Student: The target is an anti-sigma factor antagonist from Clostridiaceae, with this sequence: MIIETYIQEHIKIVKISGEVNFENYREFGEGLMRSIKGSHNILLDLEGLTYLNSMGLSCIVKAYAFVKKDKRDFKLCALKEPIKKLFTITKLDKMIALYETLEDARSAYKK

The starting nanobody is: EVQLVESGGGLVQAGGSLRLSCVASGITIKNRIMAWYRQPPGNERDWVATIIDEYTFYADSVKGRFTVSRDNAKNTLYLQMNSLEPEDTATYYCWDFDYEIWGQGTLVTVSS

Predicted starting complex, target first:
């Protein structure tokens, strides 16, 4: 799995590609926690994420909790249907803002 | 065999408190994704709360009144329910994400 970050219009976009599984979830969690450091609001772009297990889901929740405790916003976008189902089944979609597209999420950050 | 068993339900007056327990067997609950749901009479199951590792999330209708906690030593998930209202009357279920299993439920009845 690959984590790429860039800043656009004061938002830090964290793009995740590939699979998060039993063999790599620790590496994913550590990389994600490094990527959300700083002062920017966070947008996770999950367009490239093709598989996520419960361990990987917990890593995302940890990142969310960290960013929220730091009084920053944390949004997700572009979830493939199997990934989105994990959030709806756990009801995390009621707590973490999900958007269909990157553009929808960016629009939500505009004030 | 993985089993979840809820208990602690009963009849309580409005404004009262109850603590529900969910004892797990066949799995260790530490760090697992688990939830509480409730099914009011004649209605569908509604989400109440989710616990992921140490983080807890609540439905708006119960936020501030209900608290989820986990005792790893007793392999038990708890739901502390305070300031109960008649609308909280339901059968309460605990649920495990990975196994997608439910307990048999425990009935809570809140009288006015």
């Amino acid at each position: 799995m690959i984590i790429e970050t860039y800043i656009q219009e004061h938002i830090k976009i964290v793009k995740i590609s590939g699979e998060v599984n039993f063999e790599n979830y620790r590496e994913f969690g550590e990389g994600l926690m490094r990527s959300i450091k700083g002062s920017h609001n966070i947008l996770l772009d999950l367009e490239g994420l093709t598989y996520l297990n419960s361990m990987g889901l917990s890593c995302i929740v940890k990142a969310y909790a960290f960013v929220k405790k730091d009084k920053r916003d944390f949004k997700l976008c572009a979830l493939k249907e199997p990934i989105k189902k994990l959030f709806t089944i756990t009801k995390l979609d009621k707590m973490i803002a999900l958007y269909e597209t990157l553009e929808d999420a960016r629009s939500a950050y505009k004030k | 065999e993985v089993q979840l068993v809820e208990s602690g339900g009963g009849l309580v007056q409005a404004g009262g408190s109850l603590r529900l327990s969910c004892v797990a067997s066949g799995i260790t609950i530490k760090n697992r994704i688990m939830a509480w749901y409730r099914q009011p009479p004649g209605n569908e199951r509604d989400w109440v709360a989710t616990i992921i590792d140490e983080y807890t999330f609540y439905a708006d209708s119960v936020k501030g009144r209900f608290t989820v906690s986990r005792d790893n030593a007793k392999n038990t998930l708890y739901l502390q329910m305070n300031s109960l209202e008649p609308e909280d009357t339901a059968t309460y279920y605990c649920w495990d994400f990975d196994y997608e299993i439910w307990g048999q439920g425990t009935l809570v009845t809140v009288s006015s």

Tutor: Every structure and binding outcome here comes from prediction rather than measurement.

Student: Numbering straight along each chain, the first candidate changes T to S at position 50, in the binder's CDR2. T50 hydrogen-bonds to the backbone of target T90. What happens?

Tutor: It is predicted to bind worse. S50 keeps a hydroxyl but only grazes T90. The methyl group of threonine may help hold that hydroxyl in position for the bond. The starting design remains the running best.

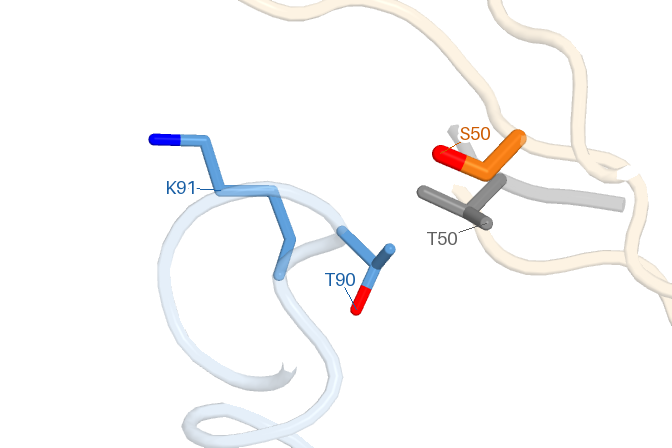
T to S at position 50 near target T90 and K91, with the old side chain gray, the new one orange and target residues blue. Only one of the repeated predictions is pictured each time, with dashes for its possible hydrogen bonds; the discussion ignores those that don't recur across predictions.

Student: What about Y to K at position 58? This CDR2 tyrosine just brushes target M95.

Tutor: Predicted binding is about the same, and the change is not kept. K58 makes no consistent contact with the target, so the tyrosine's light touch probably contributes little.

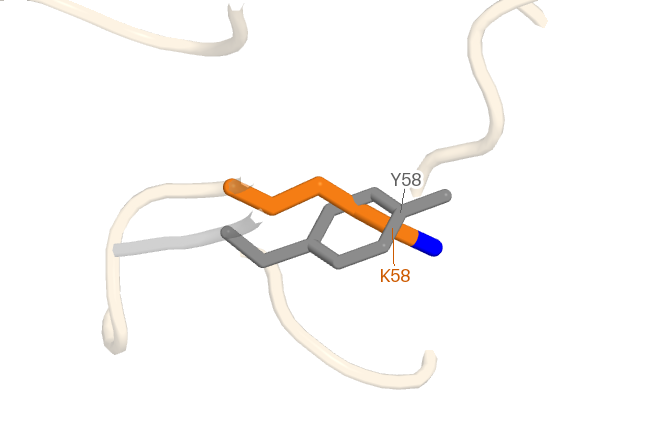
Y to K at position 58, with no target residue near enough to be drawn.

Student: In CDR3, D98 hydrogen-bonds to target S54. How does D to E at position 98 fare?

Tutor: It is favored by the calculation and becomes the running best. E98 keeps the negative charge on a longer side chain, yet it loses the hydrogen bond and makes only glancing contact with S54. The contacts do not explain the gain.

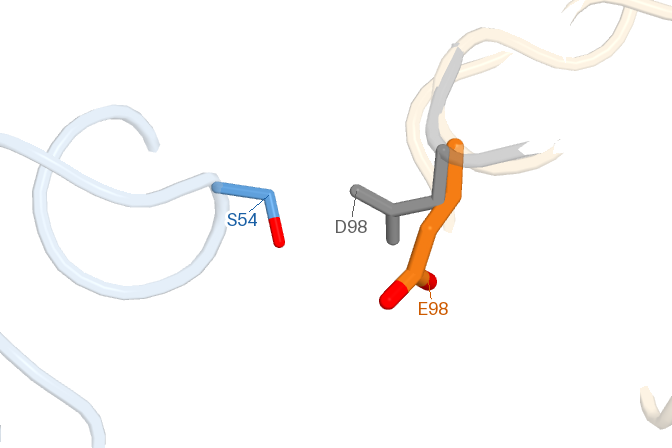
D to E at position 98, beside target S54.

Student: The next candidate combines I to V at position 52 with F to Y at position 57, both in CDR2. I52 rests against target S58, V61 and L92, and F57 against target V61, Y64, L92 and M95.

Tutor: The pair is predicted to strengthen binding, and both changes join E98 in the running best. The smaller V52 keeps S58 and V61 but lets go of L92. Y57 leaves V61 and Y64, lies against K91, L92 and M95, and hydrogen-bonds to the backbone of T90. Nearby, binder Y55 trades target K62 for Y64. The added hydroxyl offers a plausible explanation, but the changes arrive together, so neither can take the credit alone.

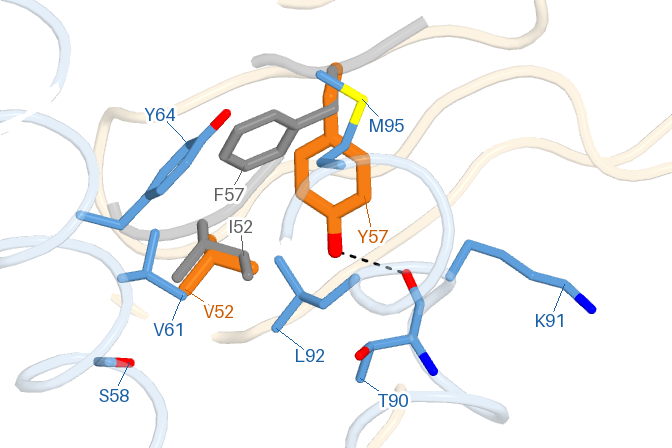
I to V at position 52 and F to Y at position 57, among target S58, V61, Y64, T90, K91, L92 and M95.

Student: Then comes Y to A at position 57, replacing the tyrosine that bonds to target T90 and contacts K91, L92 and M95.

Tutor: The predicted effect is strongly negative, so Y57 stays. A57 reaches only M95. Other binder residues adjust: I33 meets target T90, V52 meets L92, and Y55 returns from Y64 to K62. Apparently none of this makes up for losing both the ring's broad nonpolar surface and its hydrogen bond.

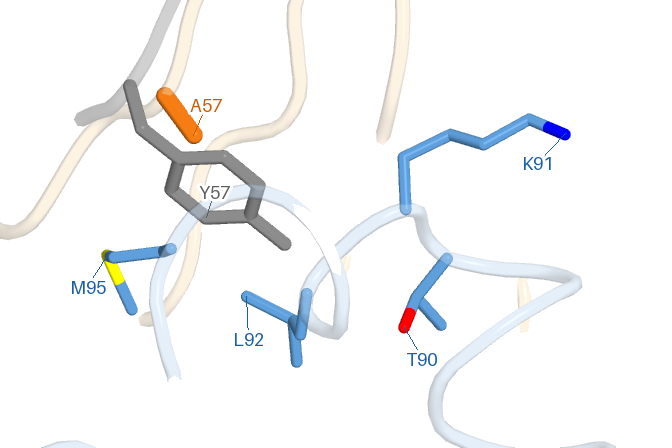
Y to A at position 57, with target T90, K91, L92 and M95.

Student: In CDR1, I33 sits against target S54 and L57. What does I to F at position 33 do?

Tutor: That candidate is predicted to bind far worse and is dropped. F33 keeps L57 but exchanges S54 for T90, and binder T50 loses its hydrogen bond to the T90 backbone. The ring is still hydrophobic, but it may intrude on the space that this bond needs.

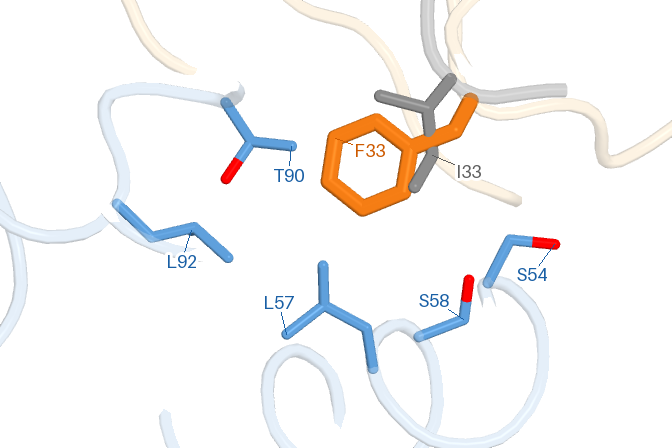
I to F at position 33, with target S54, L57, S58, T90 and L92.

Student: Back in CDR2, Y55 now contacts target V61 and Y64. What comes of Y to V at position 55?

Tutor: It is predicted to bind better, and the running best takes on V55. The valine holds on to V61 and touches target M95 in place of Y64. A compact nonpolar side chain probably fits between these hydrophobic helix residues more comfortably than a long aromatic one.

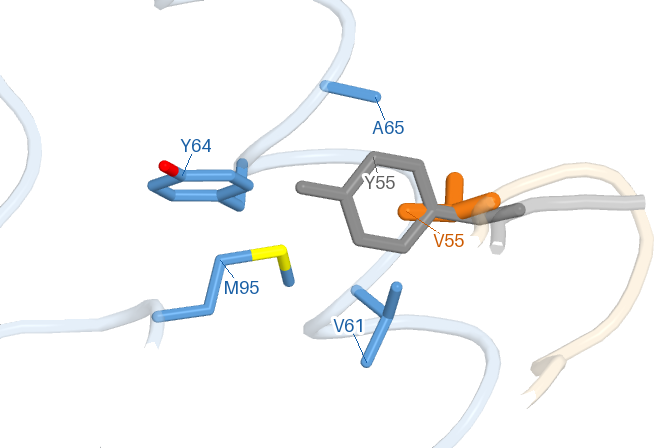
Y to V at position 55, with target V61, Y64, A65 and M95.

Student: And D to N at position 53? This CDR2 aspartate has only a faint contact with target K62.

Tutor: The calculation finds little difference, so D53 is retained. N53 instead skims target S58. Since removing the negative charge hardly matters, any attraction to the lysine is likely minor.

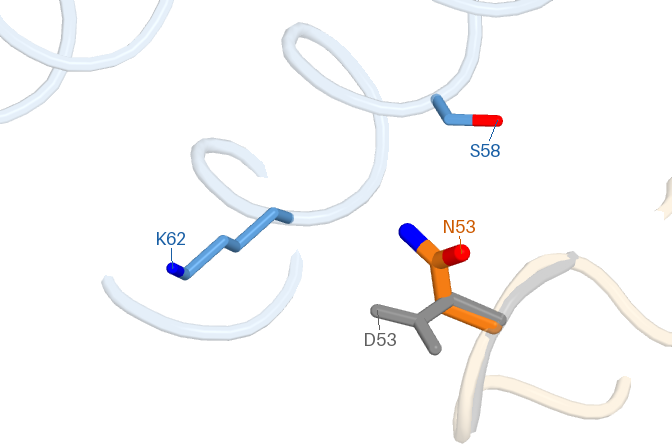
D to N at position 53, near target S58 and K62.

Student: Another candidate makes the change I to N at position 33, where the isoleucine contacts target S54 and L57.

Tutor: It is heavily disfavored by the calculation, and I33 stays. No reliable binding arrangement emerges, so there are no new contacts to describe. Asparagine is similar in size but polar, and its amide is probably a poor partner for the nonpolar side chain of L57.

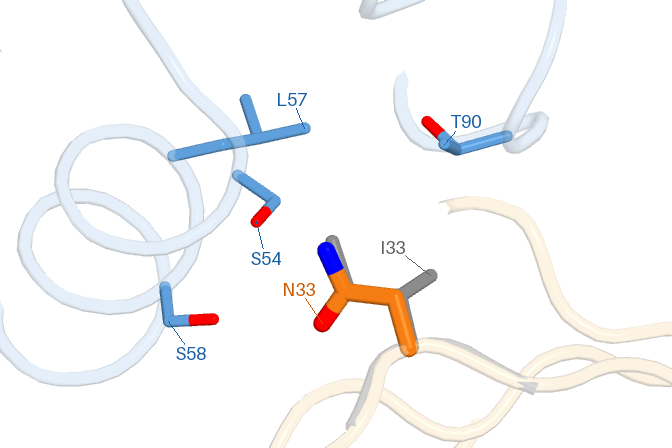
I to N at position 33, overlaid on the earlier design's pose, with target S54, L57, S58 and T90.

Student: F97 in CDR3 nestles among target S54, L86, I89 and T90. How about F to W at position 97?

Tutor: The change is predicted to weaken binding greatly and is not carried forward. W97 still touches S54, L86 and T90, and it gains L57 while losing I89. The larger ring system may be unable to settle into a spot that suits phenylalanine, even though it reaches another hydrophobic residue.

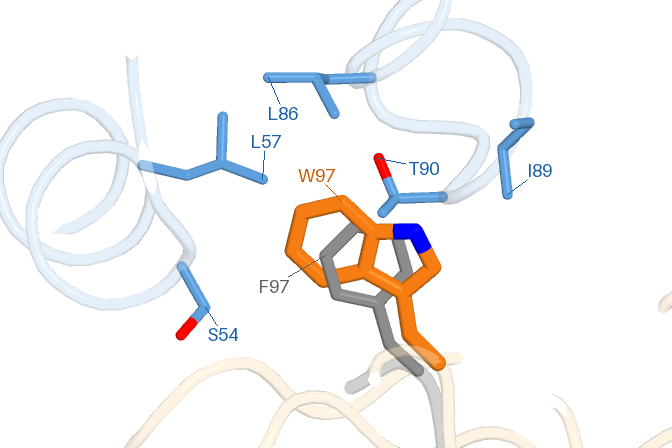
F to W at position 97, with target S54, L57, L86, I89 and T90.

Student: What follows from V to P at position 55, where the valine lies against target V61 and M95?

Tutor: Predicted binding is much worse, so the valine remains. P55 touches only V61, and the binder shifts on the target. Binder Y57 loses both its hydrogen bond to T90 and its contact with K91. Proline is also small and nonpolar, but it restricts the backbone and lacks an amide hydrogen, which may distort CDR2 and displace the tyrosine.

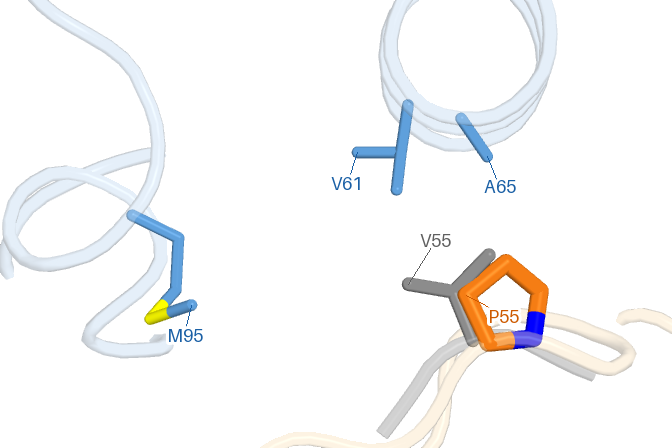
V to P at position 55, with target V61, A65 and M95.

Student: Now K to S at position 30, in CDR1, comes together with D to N at position 53. K30 has no lasting target contact, and D53 just grazes target K62.

Tutor: The predicted effect is roughly neutral, and neither change is adopted. S30 also stays clear of the target, while N53 lightly touches target S58. The change at 53 is neutral on its own too, which suggests that the one at 30 matters little.

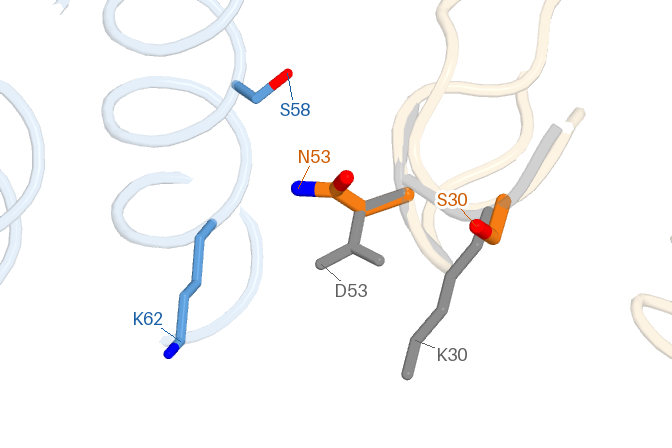
K to S at position 30 and D to N at position 53, with target S58 and K62.

Student: Binder V52 rests on target S58 and V61. What is the outcome of V to T at position 52?

Tutor: This is predicted to bind far worse, leaving V52 in place. T52 keeps only V61. Binder I33 loses target S54 and binder V55 loses V61, while binder E54 picks up target K62 and F97 picks up target L57. Threonine has nearly the shape of valine, so the likely trouble is a hydroxyl where the interface prefers a methyl group.

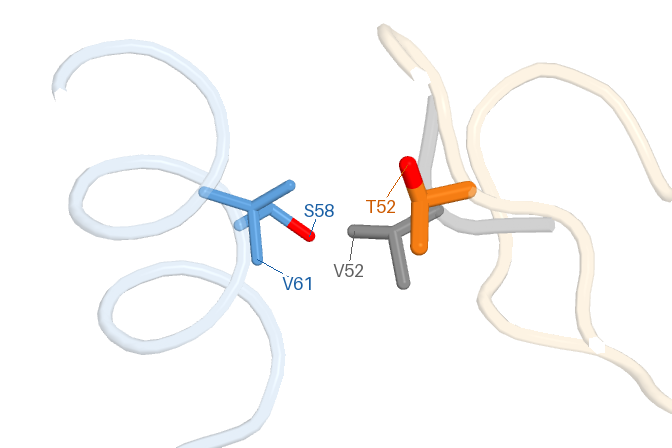
V to T at position 52, beside target S58 and V61.

Student: What about T to A at position 50, the residue that hydrogen-bonds to the backbone of target T90?

Tutor: The calculation strongly disfavors it, and T50 is kept. The prediction yields no trustworthy placement on the target. Alanine has no hydroxyl for the bond, and the penalty exceeds that for serine. Together they suggest that both the hydroxyl and the branched shape of threonine matter.

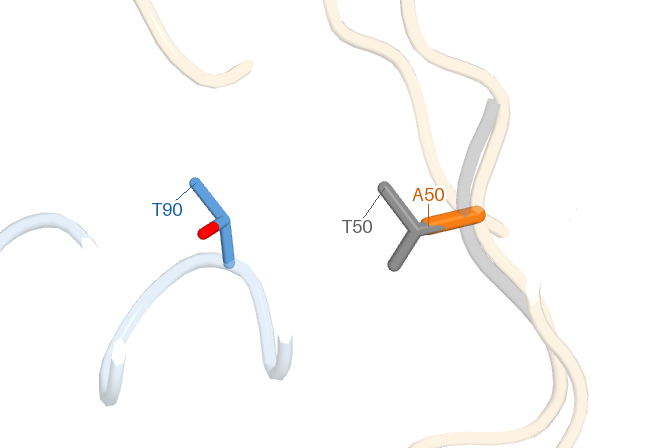
T to A at position 50, overlaid on the earlier design's pose, with target T90.

Student: And V to G at position 52, again replacing the valine against target S58 and V61?

Tutor: The predicted effect is negative and large, so the running best is unchanged. G52 has no stable target contact. Binder Y37 gains a hydrogen bond to the backbone of target I89, and F97 reaches target L57, but these do not compensate. Glycine probably leaves a gap and loosens the loop. As with threonine, valine's nonpolar contact seems to be missed.

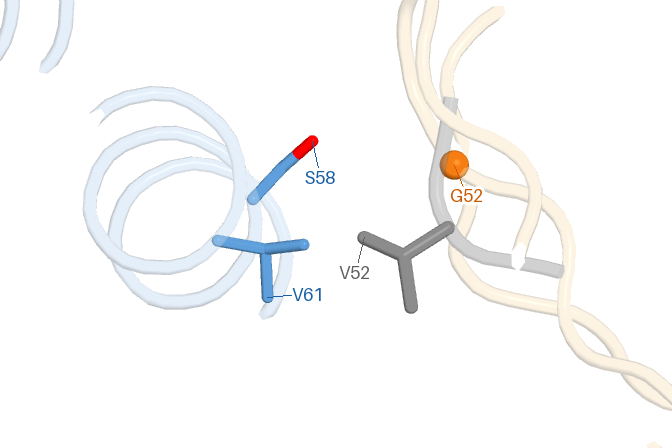
V to G at position 52, beside target S58 and V61.

Student: How does I to L at position 33 do, given the isoleucine's contacts with target S54 and L57?

Tutor: It is predicted to weaken binding, though less than F or N there, and is set aside. L33 moves off S54 and L57 onto T90, and binder T50 loses its backbone hydrogen bond, as happens with F33. Leucine matches isoleucine in size and is similarly nonpolar, so where the side chain branches appears to matter.

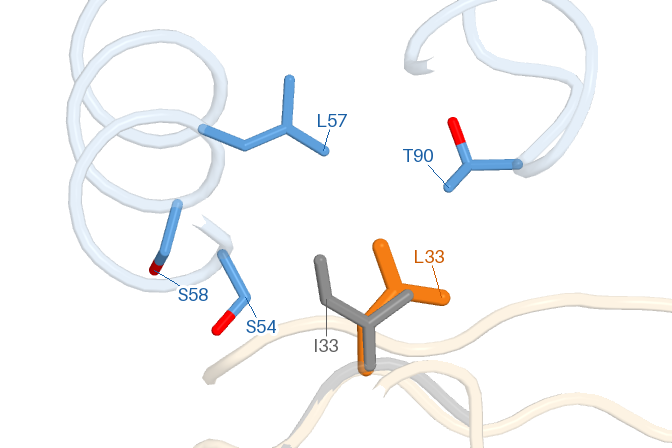
I to L at position 33, with target S54, L57, S58 and T90.

Student: Which design is best overall, and what does this target want?

Tutor: The best carries V52, V55, Y57 and E98. It is predicted to bind far better than the start, with a confidently modelled interface. Its sequence is: EVQLVESGGGLVQAGGSLRLSCVASGITIKNRIMAWYRQPPGNERDWVATIVDEVTYYADSVKGRFTVSRDNAKNTLYLQMNSLEPEDTATYYCWDFEYEIWGQGTLVTVSS

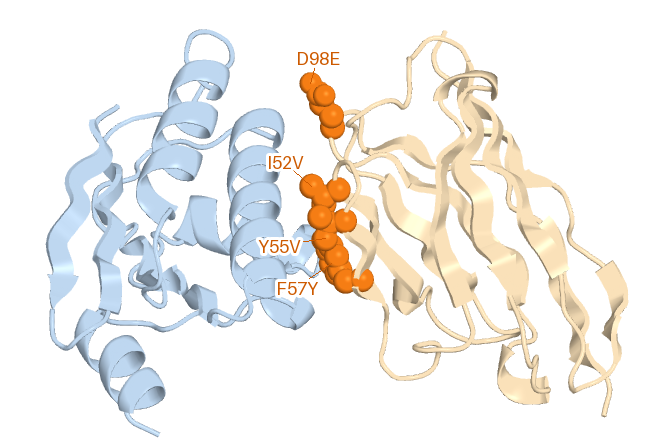
The final complex, with the target pale blue, the binder pale orange and side chains that differ from the start as orange spheres.

Tutor: The predictions favor closely fitting nonpolar side chains against the target's helices: isoleucine at binder position 33 on S54 and L57, valine at 52 on S58 and V61, valine at 55 on V61 and M95, and phenylalanine at 97 among S54, L86, I89 and T90. They also favor hydrogen bonds to the target's T90 backbone from binder T50 and Y57, whose ring covers K91, L92 and M95. Binder W47 on target K91 and K94, and binder W95 on target I89, complete the interface, though neither is varied.

Glutamate is preferred to aspartate at binder position 98 for unclear reasons, while the changes at 30, 53 and 58 make little predicted difference. The predictions argue against larger rings at 33 and 97, different branching at 33, polar replacements at 33 and 52, proline at 55, and trimming away the side chains of T50, V52 or Y57.